# Designing an antibody Fv against Porphyromonas thiamine biosynthesis protein ThiS

Target sequence: MEITLNRERIEIPENSSLETILKEHGWENGHVAVAINKTIIKRTAWAETIIRPGDDILIIGAVRGG

Starting heavy (HC) and light (LC) chains, each numbered sequentially: VH: QVQLLQSGAELVRPGASVTLSCKASGYDILFYDTHWVKQTPVRGLDWIGAFFLIIDHVASNQKVKGRAILTADKSSSTAYMELRSLTSEDSAVYYCTRYDFTLGLDVWGTGTTVTVSS VL: DVLMTQTPLSLPVSLGGQASISCRSSQSLLNSNGNTYLEWYLQKPGQSPKLLIYKVSNRASGVPDRFSGSGSGTDFTLKISRVETEDLGVYYCFQGSSGTLTFGGGTKLEIK

Computed backbone of the complex, before any changes:
Amino acid sequence: MEITLNRERIEIPENSSLETILKEHGWENGHVAVAINKTIIKRTAWAETIIRPGDDILIIGAVRGG
Amino acid sequence: QVQLLQSGAELVRPGASVTLSCKASGYDILFYDTHWVKQTPVRGLDWIGAFFLIIDHVASNQKVKGRAILTADKSSSTAYMELRSLTSEDSAVYYCTRYDFTLGLDVWGTGTTVTVSS
Amino acid sequence: DVLMTQTPLSLPVSLGGQASISCRSSQSLLNSNGNTYLEWYLQKPGQSPKLLIYKVSNRASGVPDRFSGSGSGTDFTLKISRVETEDLGVYYCFQGSSGTLTFGGGTKLEIK
Repeated sequence: MEITLNRERIEIPENSSLETILKEHGWENGHVAVAINKTIIKRTAWAETIIRPGDDILIIGAVRGG
Repeated sequence: QVQLLQSGAELVRPGASVTLSCKASGYDILFYDTHWVKQTPVRGLDWIGAFFLIIDHVASNQKVKGRAILTADKSSSTAYMELRSLTSEDSAVYYCTRYDFTLGLDVWGTGTTVTVSS
Repeated sequence: DVLMTQTPLSLPVSLGGQASISCRSSQSLLNSNGNTYLEWYLQKPGQSPKLLIYKVSNRASGVPDRFSGSGSGTDFTLKISRVETEDLGVYYCFQGSSGTLTFGGGTKLEIK
């Protein structure tokens, strides 16, 4: 399914969790906040939050450290 | 329509403090952090730091650590930098700029000239 | 801190000519997420800086295709074909892949 991550359209598996997407993009342990469709998602909810087709995901407050 | 408007020029004495403001319009500063950049003829552009509003965190370069206070106010859509204990080396143009995770510093303010003279 | 070294510091060029600017980092700019966050900015005389290139090689909106970025790891290049008067100013590379964020020292593009 297609979603948007910080302005970029990407394809992800159906029923992916927000936590899974953040792990694959290196942000699981970063000093970041995350919003889906302009709604902030608390870190404690990342694992149980299921991404839907067309979701607009923003990673916020990142220093792009790696 | 997206823009950053900075406060006017400052003439200050050594040892004083100055507070620069940066008003954002056309977007919500909750979702895009504001960074500050210093410019001098000798050094060019030099990143100062950012206040990450959502996570309540400051990152800054070591040259200004302890002298620069970075804040933001969502209700007024305004970011602030207070620079303390000014010296002639702080005379510069200071930009605020919007950080986009993919694009980098994609929107820049108009700049504020600070002149520190005795 | 990641040092960003630009060469040359001053680059005289003929109108319609080609310009090439080098930027080298003291360590790899490859982020753990697989992206390289290397940008190029242009500051024209009397103006604020403006984003030209992000993630090494992607042109920002409205940037002509005569601007191209390339490179990887620690070695990056900005090329400008068919230089026009509106291209004059100071070019800065910038790394956003690591800890504190750093600019290169700048390259002044001028007509010889």

Every structure and every effect on binding described here comes from computation rather than experiment.

## In and around HC CDR3

What does HC T102→I do to the starting design? It is predicted to diminish binding. The threonine hydrogen-bonds to the backbone of target N6 and rests against E8, whereas isoleucine, with no hydroxyl, only packs against target N6 and W27. HC D100 and F101 also lose packing on target R7 and N6, respectively. In this setting the new nonpolar contact apparently fails to repay those losses, and the starting design stays.

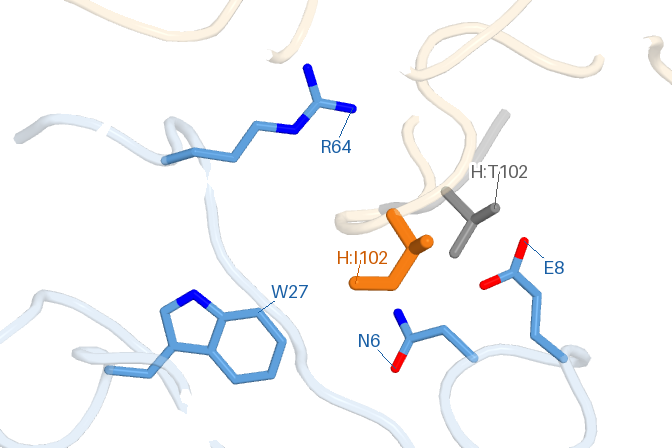
HC T102→I near target N6, E8, W27 and R64, with the old side chain gray, the new one orange and target residues blue. Here and below, any dashes link polar atoms that lie close in one sampled model; a bond that most other predictions lack is treated as absent in the text.

What if HC T102→I comes with HC F52→Q and LC S98→G? This variant is predicted to boost binding and becomes the best design so far. HC Q52 trades the ring's packing along target G61–V63 for a hydrogen bond to the backbone of target H31, while still touching A62. The backbone of HC I102 now bonds to target R64, and LC G98 pairs backbone to backbone with target G65, which the serine only grazed. These bonds may anchor the target's C-terminal tail, though no single replacement can take the credit.

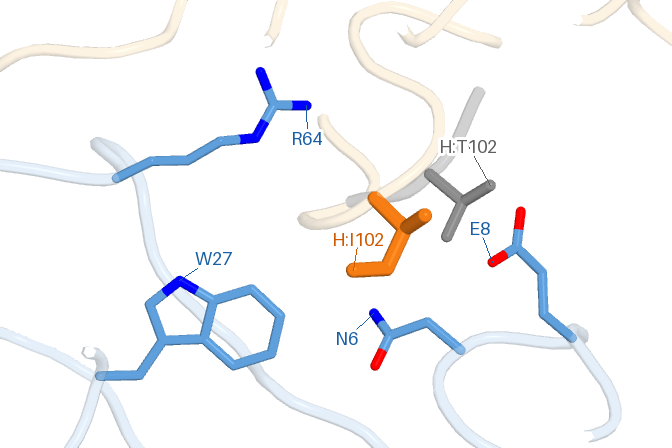
HC T102→I with target N6, E8, W27 and R64.

How do HC D33→T and HC L103→K fare together? They are predicted to boost binding, and both are carried forward. Like the aspartate, HC T33 contacts target G61 and A62, but its hydrogen bond goes to the backbone of G61 instead of A62. A neutral hydroxyl may suit this uncharged stretch better. Where leucine only brushed the target, HC K103 packs against target R7 and E8 and bonds to the R7 backbone, despite the two positive charges. Either replacement could be responsible.

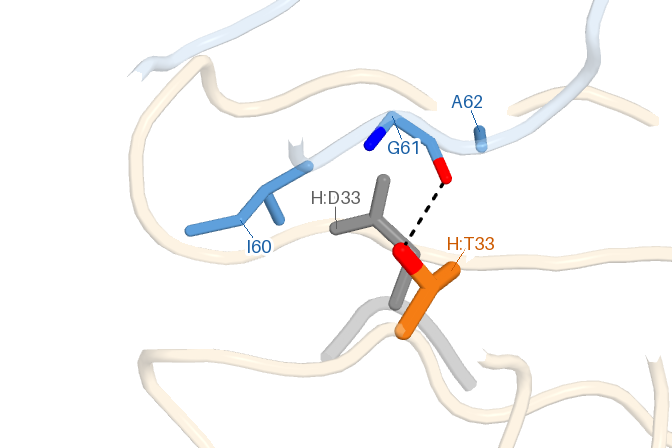
HC D33→T beside target I60, G61 and A62.

What follows from combining HC Y99→V, D100→E and F101→H? Binding is predicted to diminish sharply, so none is kept. HC E100 preserves the salt bridge to target R7, but HC V99 cannot make the tyrosine's hydrogen bond to target R64. HC F101 lies against a largely nonpolar surface that includes target W27, V32, I59 and V63, and the smaller, more polar histidine hardly reaches the target. That lost packing is a likely cause, although it is not tested alone.

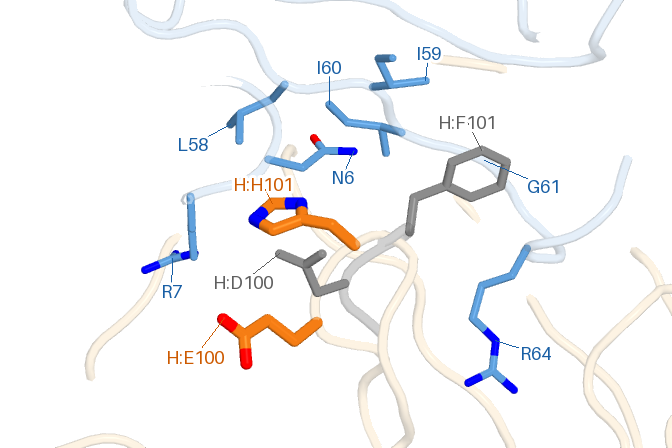
HC F101→H and D100→E among target N6, R7, I59 and R64.

## HC CDR2 and CDR3

What is the effect of HC L53→P? It is predicted to boost binding, and this variant becomes the best design so far. Neither leucine nor proline makes a lasting contact with the target, so the effect is presumably indirect. Proline restricts the backbone and may hold CDR2 in a useful shape. In keeping with that idea, the backbone of nearby HC I55 gains a hydrogen bond to target H31. HC Y32 also picks up packing on target L58, while HC F31 leaves target A35.

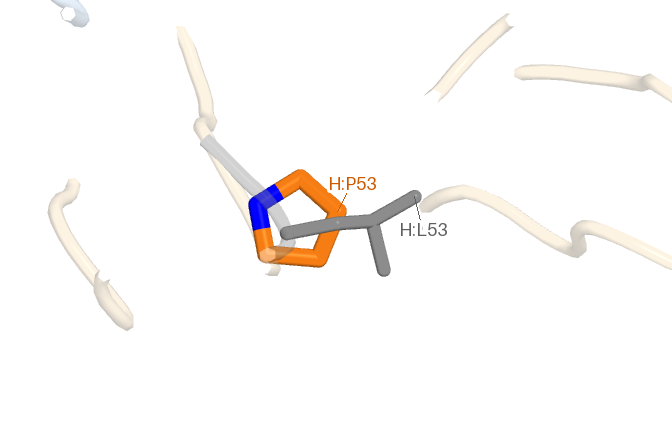
HC L53→P, with no target residue close enough to be drawn.

What happens with HC Y99→Q alone? The replacement is predicted to diminish binding and is dropped. Tyrosine packs against target A62 and R64 and hydrogen-bonds to R64, while glutamine here offers only a bond to the A62 backbone. HC H35 loses its own bond to that backbone, and HC W47 parts from target V63. A flexible amide seems to support the tail less well than a broad ring does.

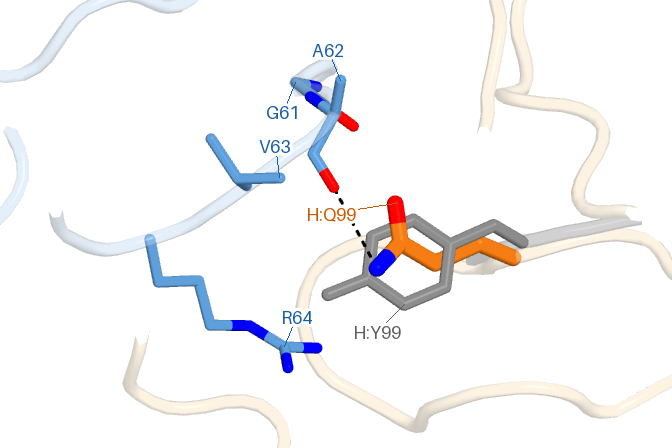
HC Y99→Q alongside target G61, A62, V63 and R64.

How does the design respond to HC F101→G with LC Y54→R? A large drop in binding is predicted, and the best design so far stands. In the LC framework, R54 turns the tyrosine's hydrogen bond with target E8 into a salt bridge. Glycine, however, has no side chain to cover target W27, V32, I59 and V63, and the backbone bond from HC 101 to target R64 disappears too. The new charge pair probably cannot make up for so much vacated surface.

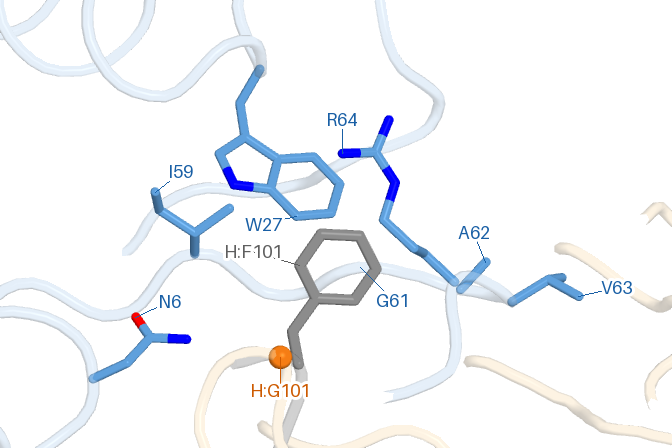
HC F101→G facing target W27, I59, V63 and R64.

## The LC side of the interface

What does LC Y37→K do? It is predicted to diminish binding greatly and is not kept. The tyrosine rests against target W27 and R64, but lysine finds no stable contact. It also brings a positive charge to the surroundings of target R64, which forms a salt bridge with LC E39. Lost packing and charge repulsion may both contribute.

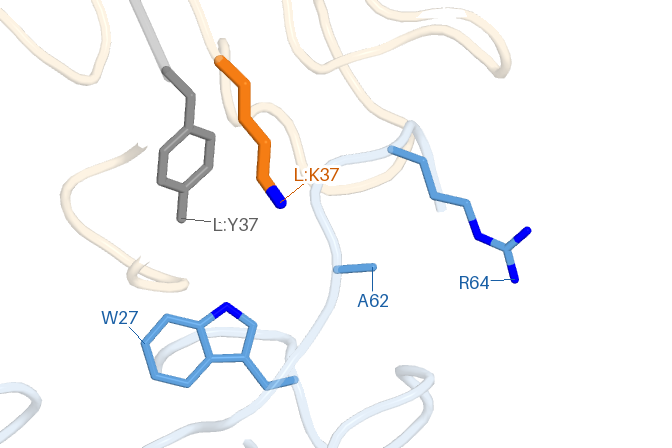
LC Y37→K near target W27, A62 and R64.

And LC Y37→Q, together with HC R98→L? Predicted binding is essentially unchanged, so the best design so far remains. LC Q37 lets go of target W27 but still packs against R64, suggesting that a neutral residue fits here more easily than lysine. HC L98 makes no lasting contact, yet it removes a positive charge from beside target R7, and HC Y27 and F31 gain hydrogen bonds to that arginine. A gain at one site could be masking a loss at the other.

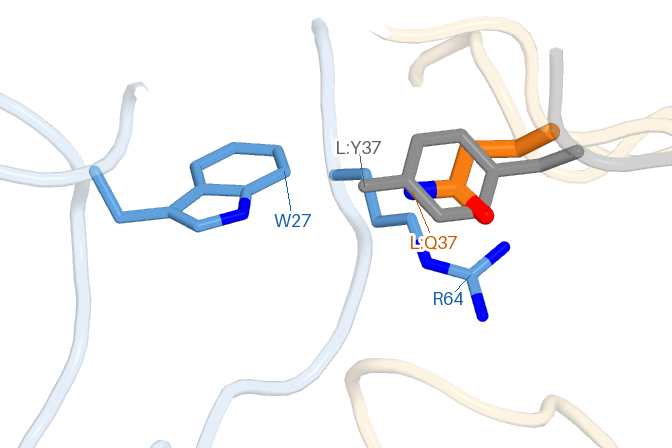
LC Y37→Q with target W27 and R64.

What comes of HC F101→D, LC N33→I and LC Y54→E? The combination is predicted to diminish binding severely and is discarded. HC D101 retains contact with target W27 and the backbone bond to R64, but gives up the rest of the ring's packing and sets a charge by a nonpolar surface. LC I33 touches target H25 and G26 without the asparagine's bond to the H25 backbone. LC E54 puts a like charge near target E8 in place of a hydrogen bond. All three are plausible liabilities.

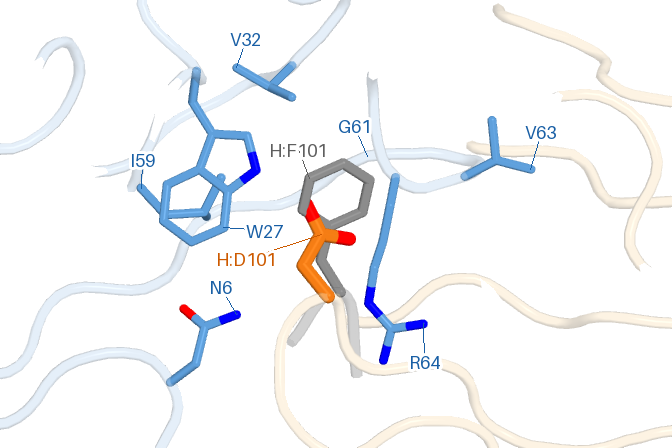
HC F101→D among target W27, V32, I59, V63 and R64.

## HC CDR1 and CDR2

How do HC Y32→W and T33→I change things? They are predicted to diminish binding substantially, and neither is retained. HC W32 packs against target R7 and L58 but lacks the tyrosine's hydrogen bond to R7. HC I33 likewise touches target G61 and A62 without bonding to the G61 backbone. Each swaps a hydroxyl for nonpolar bulk, which suggests that polar partners matter here, though their separate effects are unknown.

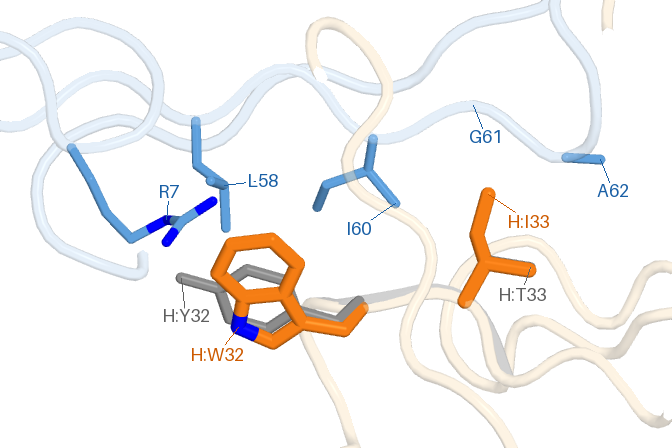
HC T33→I and Y32→W near target R7, L58, G61 and A62.

What about HC F31→Y paired with LC Y54→R? This variant is predicted to diminish binding and is set aside. HC Y31 bonds to the backbone of target K38 and packs against A35, L58 and I60, but gives up the phenylalanine's packing on K38 and I40. LC R54 makes no lasting contact this time, so the hydrogen bond to target E8 is lost with nothing in return. The salt bridge seen earlier is evidently not dependable, and either replacement could account for the decline.

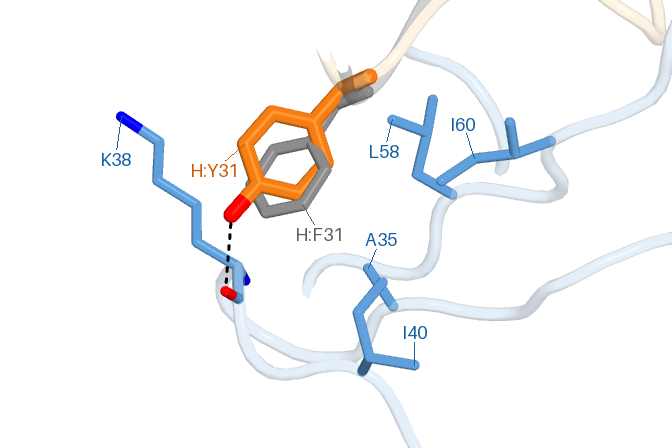
HC F31→Y against target A35, K38, I40, L58 and I60.

Where do HC H57→Q and LC N33→R lead? They leave predicted binding about level and are not adopted. HC Q57 reproduces the histidine's hydrogen bond to target H31 and its packing on H31 and A62, and adds a bond to the A62 backbone. LC R33 stays against target G26 but loses the bond to the H25 backbone. Glutamine looks like a reasonable stand-in for histidine, with gains and losses perhaps cancelling.

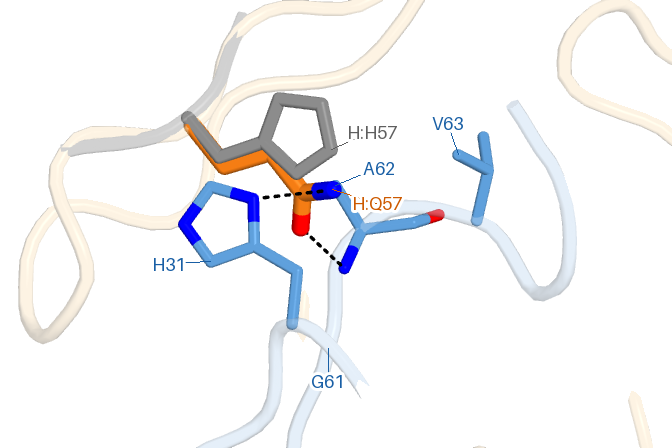
HC H57→Q beside target H31, A62 and V63.

What is the result of HC H57→Y with HC Y99→G? The pair is predicted to diminish binding, so the best design so far is unchanged. HC Y57 lies against target A62 and G66, abandoning both the bond and the packing with target H31. HC G99 loses the tyrosine's hold on target A62 and R64. The result fits a preference for tyrosine at HC 99, though losing target H31 may matter too.

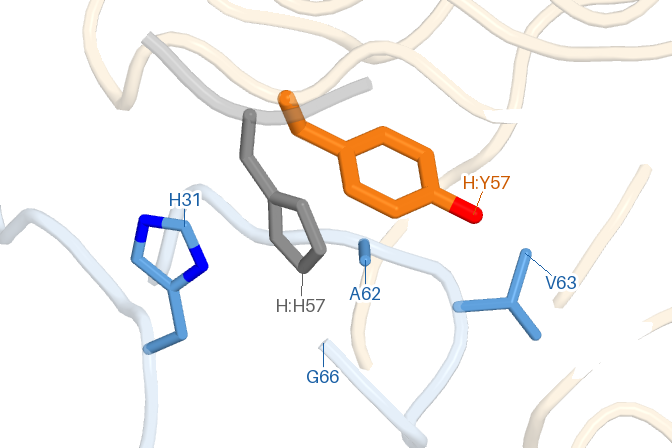
HC H57→Y near target H31, A62, V63 and G66.

## Around target R7, I60 and R64

How do HC Y99→Q, HC K103→P and LC N31→H act in combination? Predicted binding diminishes steeply, and the variant is rejected. HC Q99 does bond to target R64 here and packs against V63 and R64, though it loses the packing on A62. HC P103 scarcely reaches target R7, forfeiting the lysine's bond to its backbone, and may also distort the loop. LC H31 rests on target G65 instead of bonding to the R64 backbone. Keeping a bond from HC 99 to target R64 is apparently not enough to offset these changes.

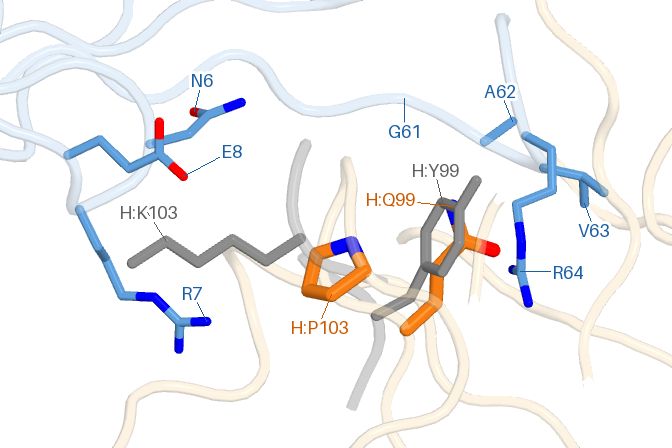
HC Y99→Q and K103→P with target R7, E8, A62, V63 and R64.

What does HC L30→Y bring? No appreciable change in binding is predicted, and leucine stays. Both side chains only skim target I60, so the larger ring probably has little to grip. Some contacts elsewhere lapse, including the bond from HC I55 to target H31, without an evident cost.

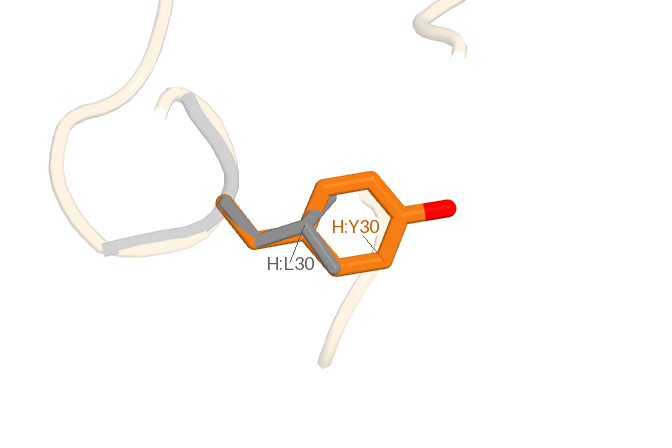
HC L30→Y, with no target residue near enough to be shown.

What happens with HC R98→K? Binding is predicted to stay much the same, and arginine is retained. Lysine leaves a positive charge close to target R7, so the local electrostatics presumably change little. HC Y32 loses its bond to target R7 and HC I102 its backbone bond to target R64, and the contacts do not explain why this costs so little.

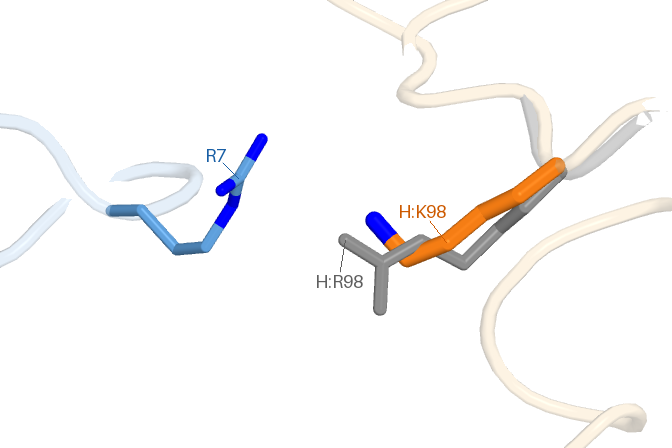
HC R98→K next to target R7.

## The whole interface

The best design overall is the variant that introduced HC L53→P. It also carries HC D33→T, F52→Q, T102→I and L103→K and LC S98→G, and is predicted to bind far better than the starting design, with a confidently modelled interface.

Final sequences: VH: QVQLLQSGAELVRPGASVTLSCKASGYDILFYTTHWVKQTPVRGLDWIGAFQPIIDHVASNQKVKGRAILTADKSSSTAYMELRSLTSEDSAVYYCTRYDFIKGLDVWGTGTTVTVSS VL: DVLMTQTPLSLPVSLGGQASISCRSSQSLLNSNGNTYLEWYLQKPGQSPKLLIYKVSNRASGVPDRFSGSGSGTDFTLKISRVETEDLGVYYCFQGSGGTLTFGGGTKLEIK

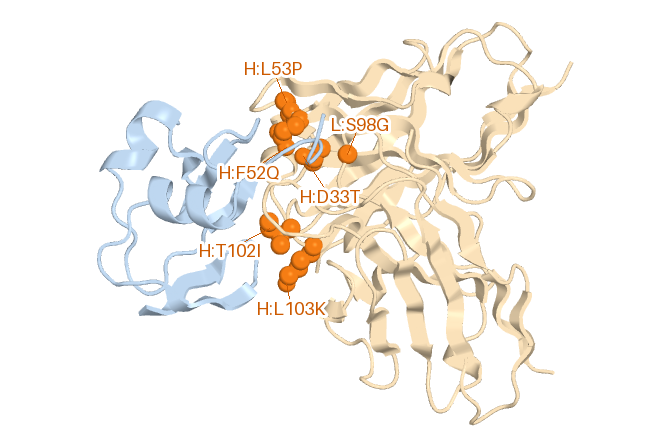
The final complex, with the target pale blue, the binder pale orange and side chains that differ from the start as orange spheres.

The predictions favor a binder that encloses the target's tail, G61–G65, and covers the nonpolar surface beside it. That means a large hydrophobic ring at HC 101 against target W27, V32, I59 and V63, since every variant replacing it fares far worse, albeit always alongside other replacements. Around target R64 they favor tyrosines at HC 99 and LC 37, with LC E39 supplying the opposite charge. The tail's backbone is met by polar side chains at HC T33, HC H35 and LC N31, and by the backbone of LC G98.

Near target R7, the favored design keeps the salt bridges from HC D100 and D106 and the hydrogen bonds from HC Y32 and K103, while LC Y54 bonds to target E8. Proline is preferred at HC 53, probably for loop shape, and histidine or glutamine at HC 57 can engage target H31. HC 30 and 98 appear more tolerant.

The predictions argue against small or polar residues at HC 101, lysine at LC 37, and trading both hydroxyls at HC 32 and 33 for nonpolar bulk. Isoleucine at HC 102 is favored only in the company of other replacements, so it should not be introduced alone.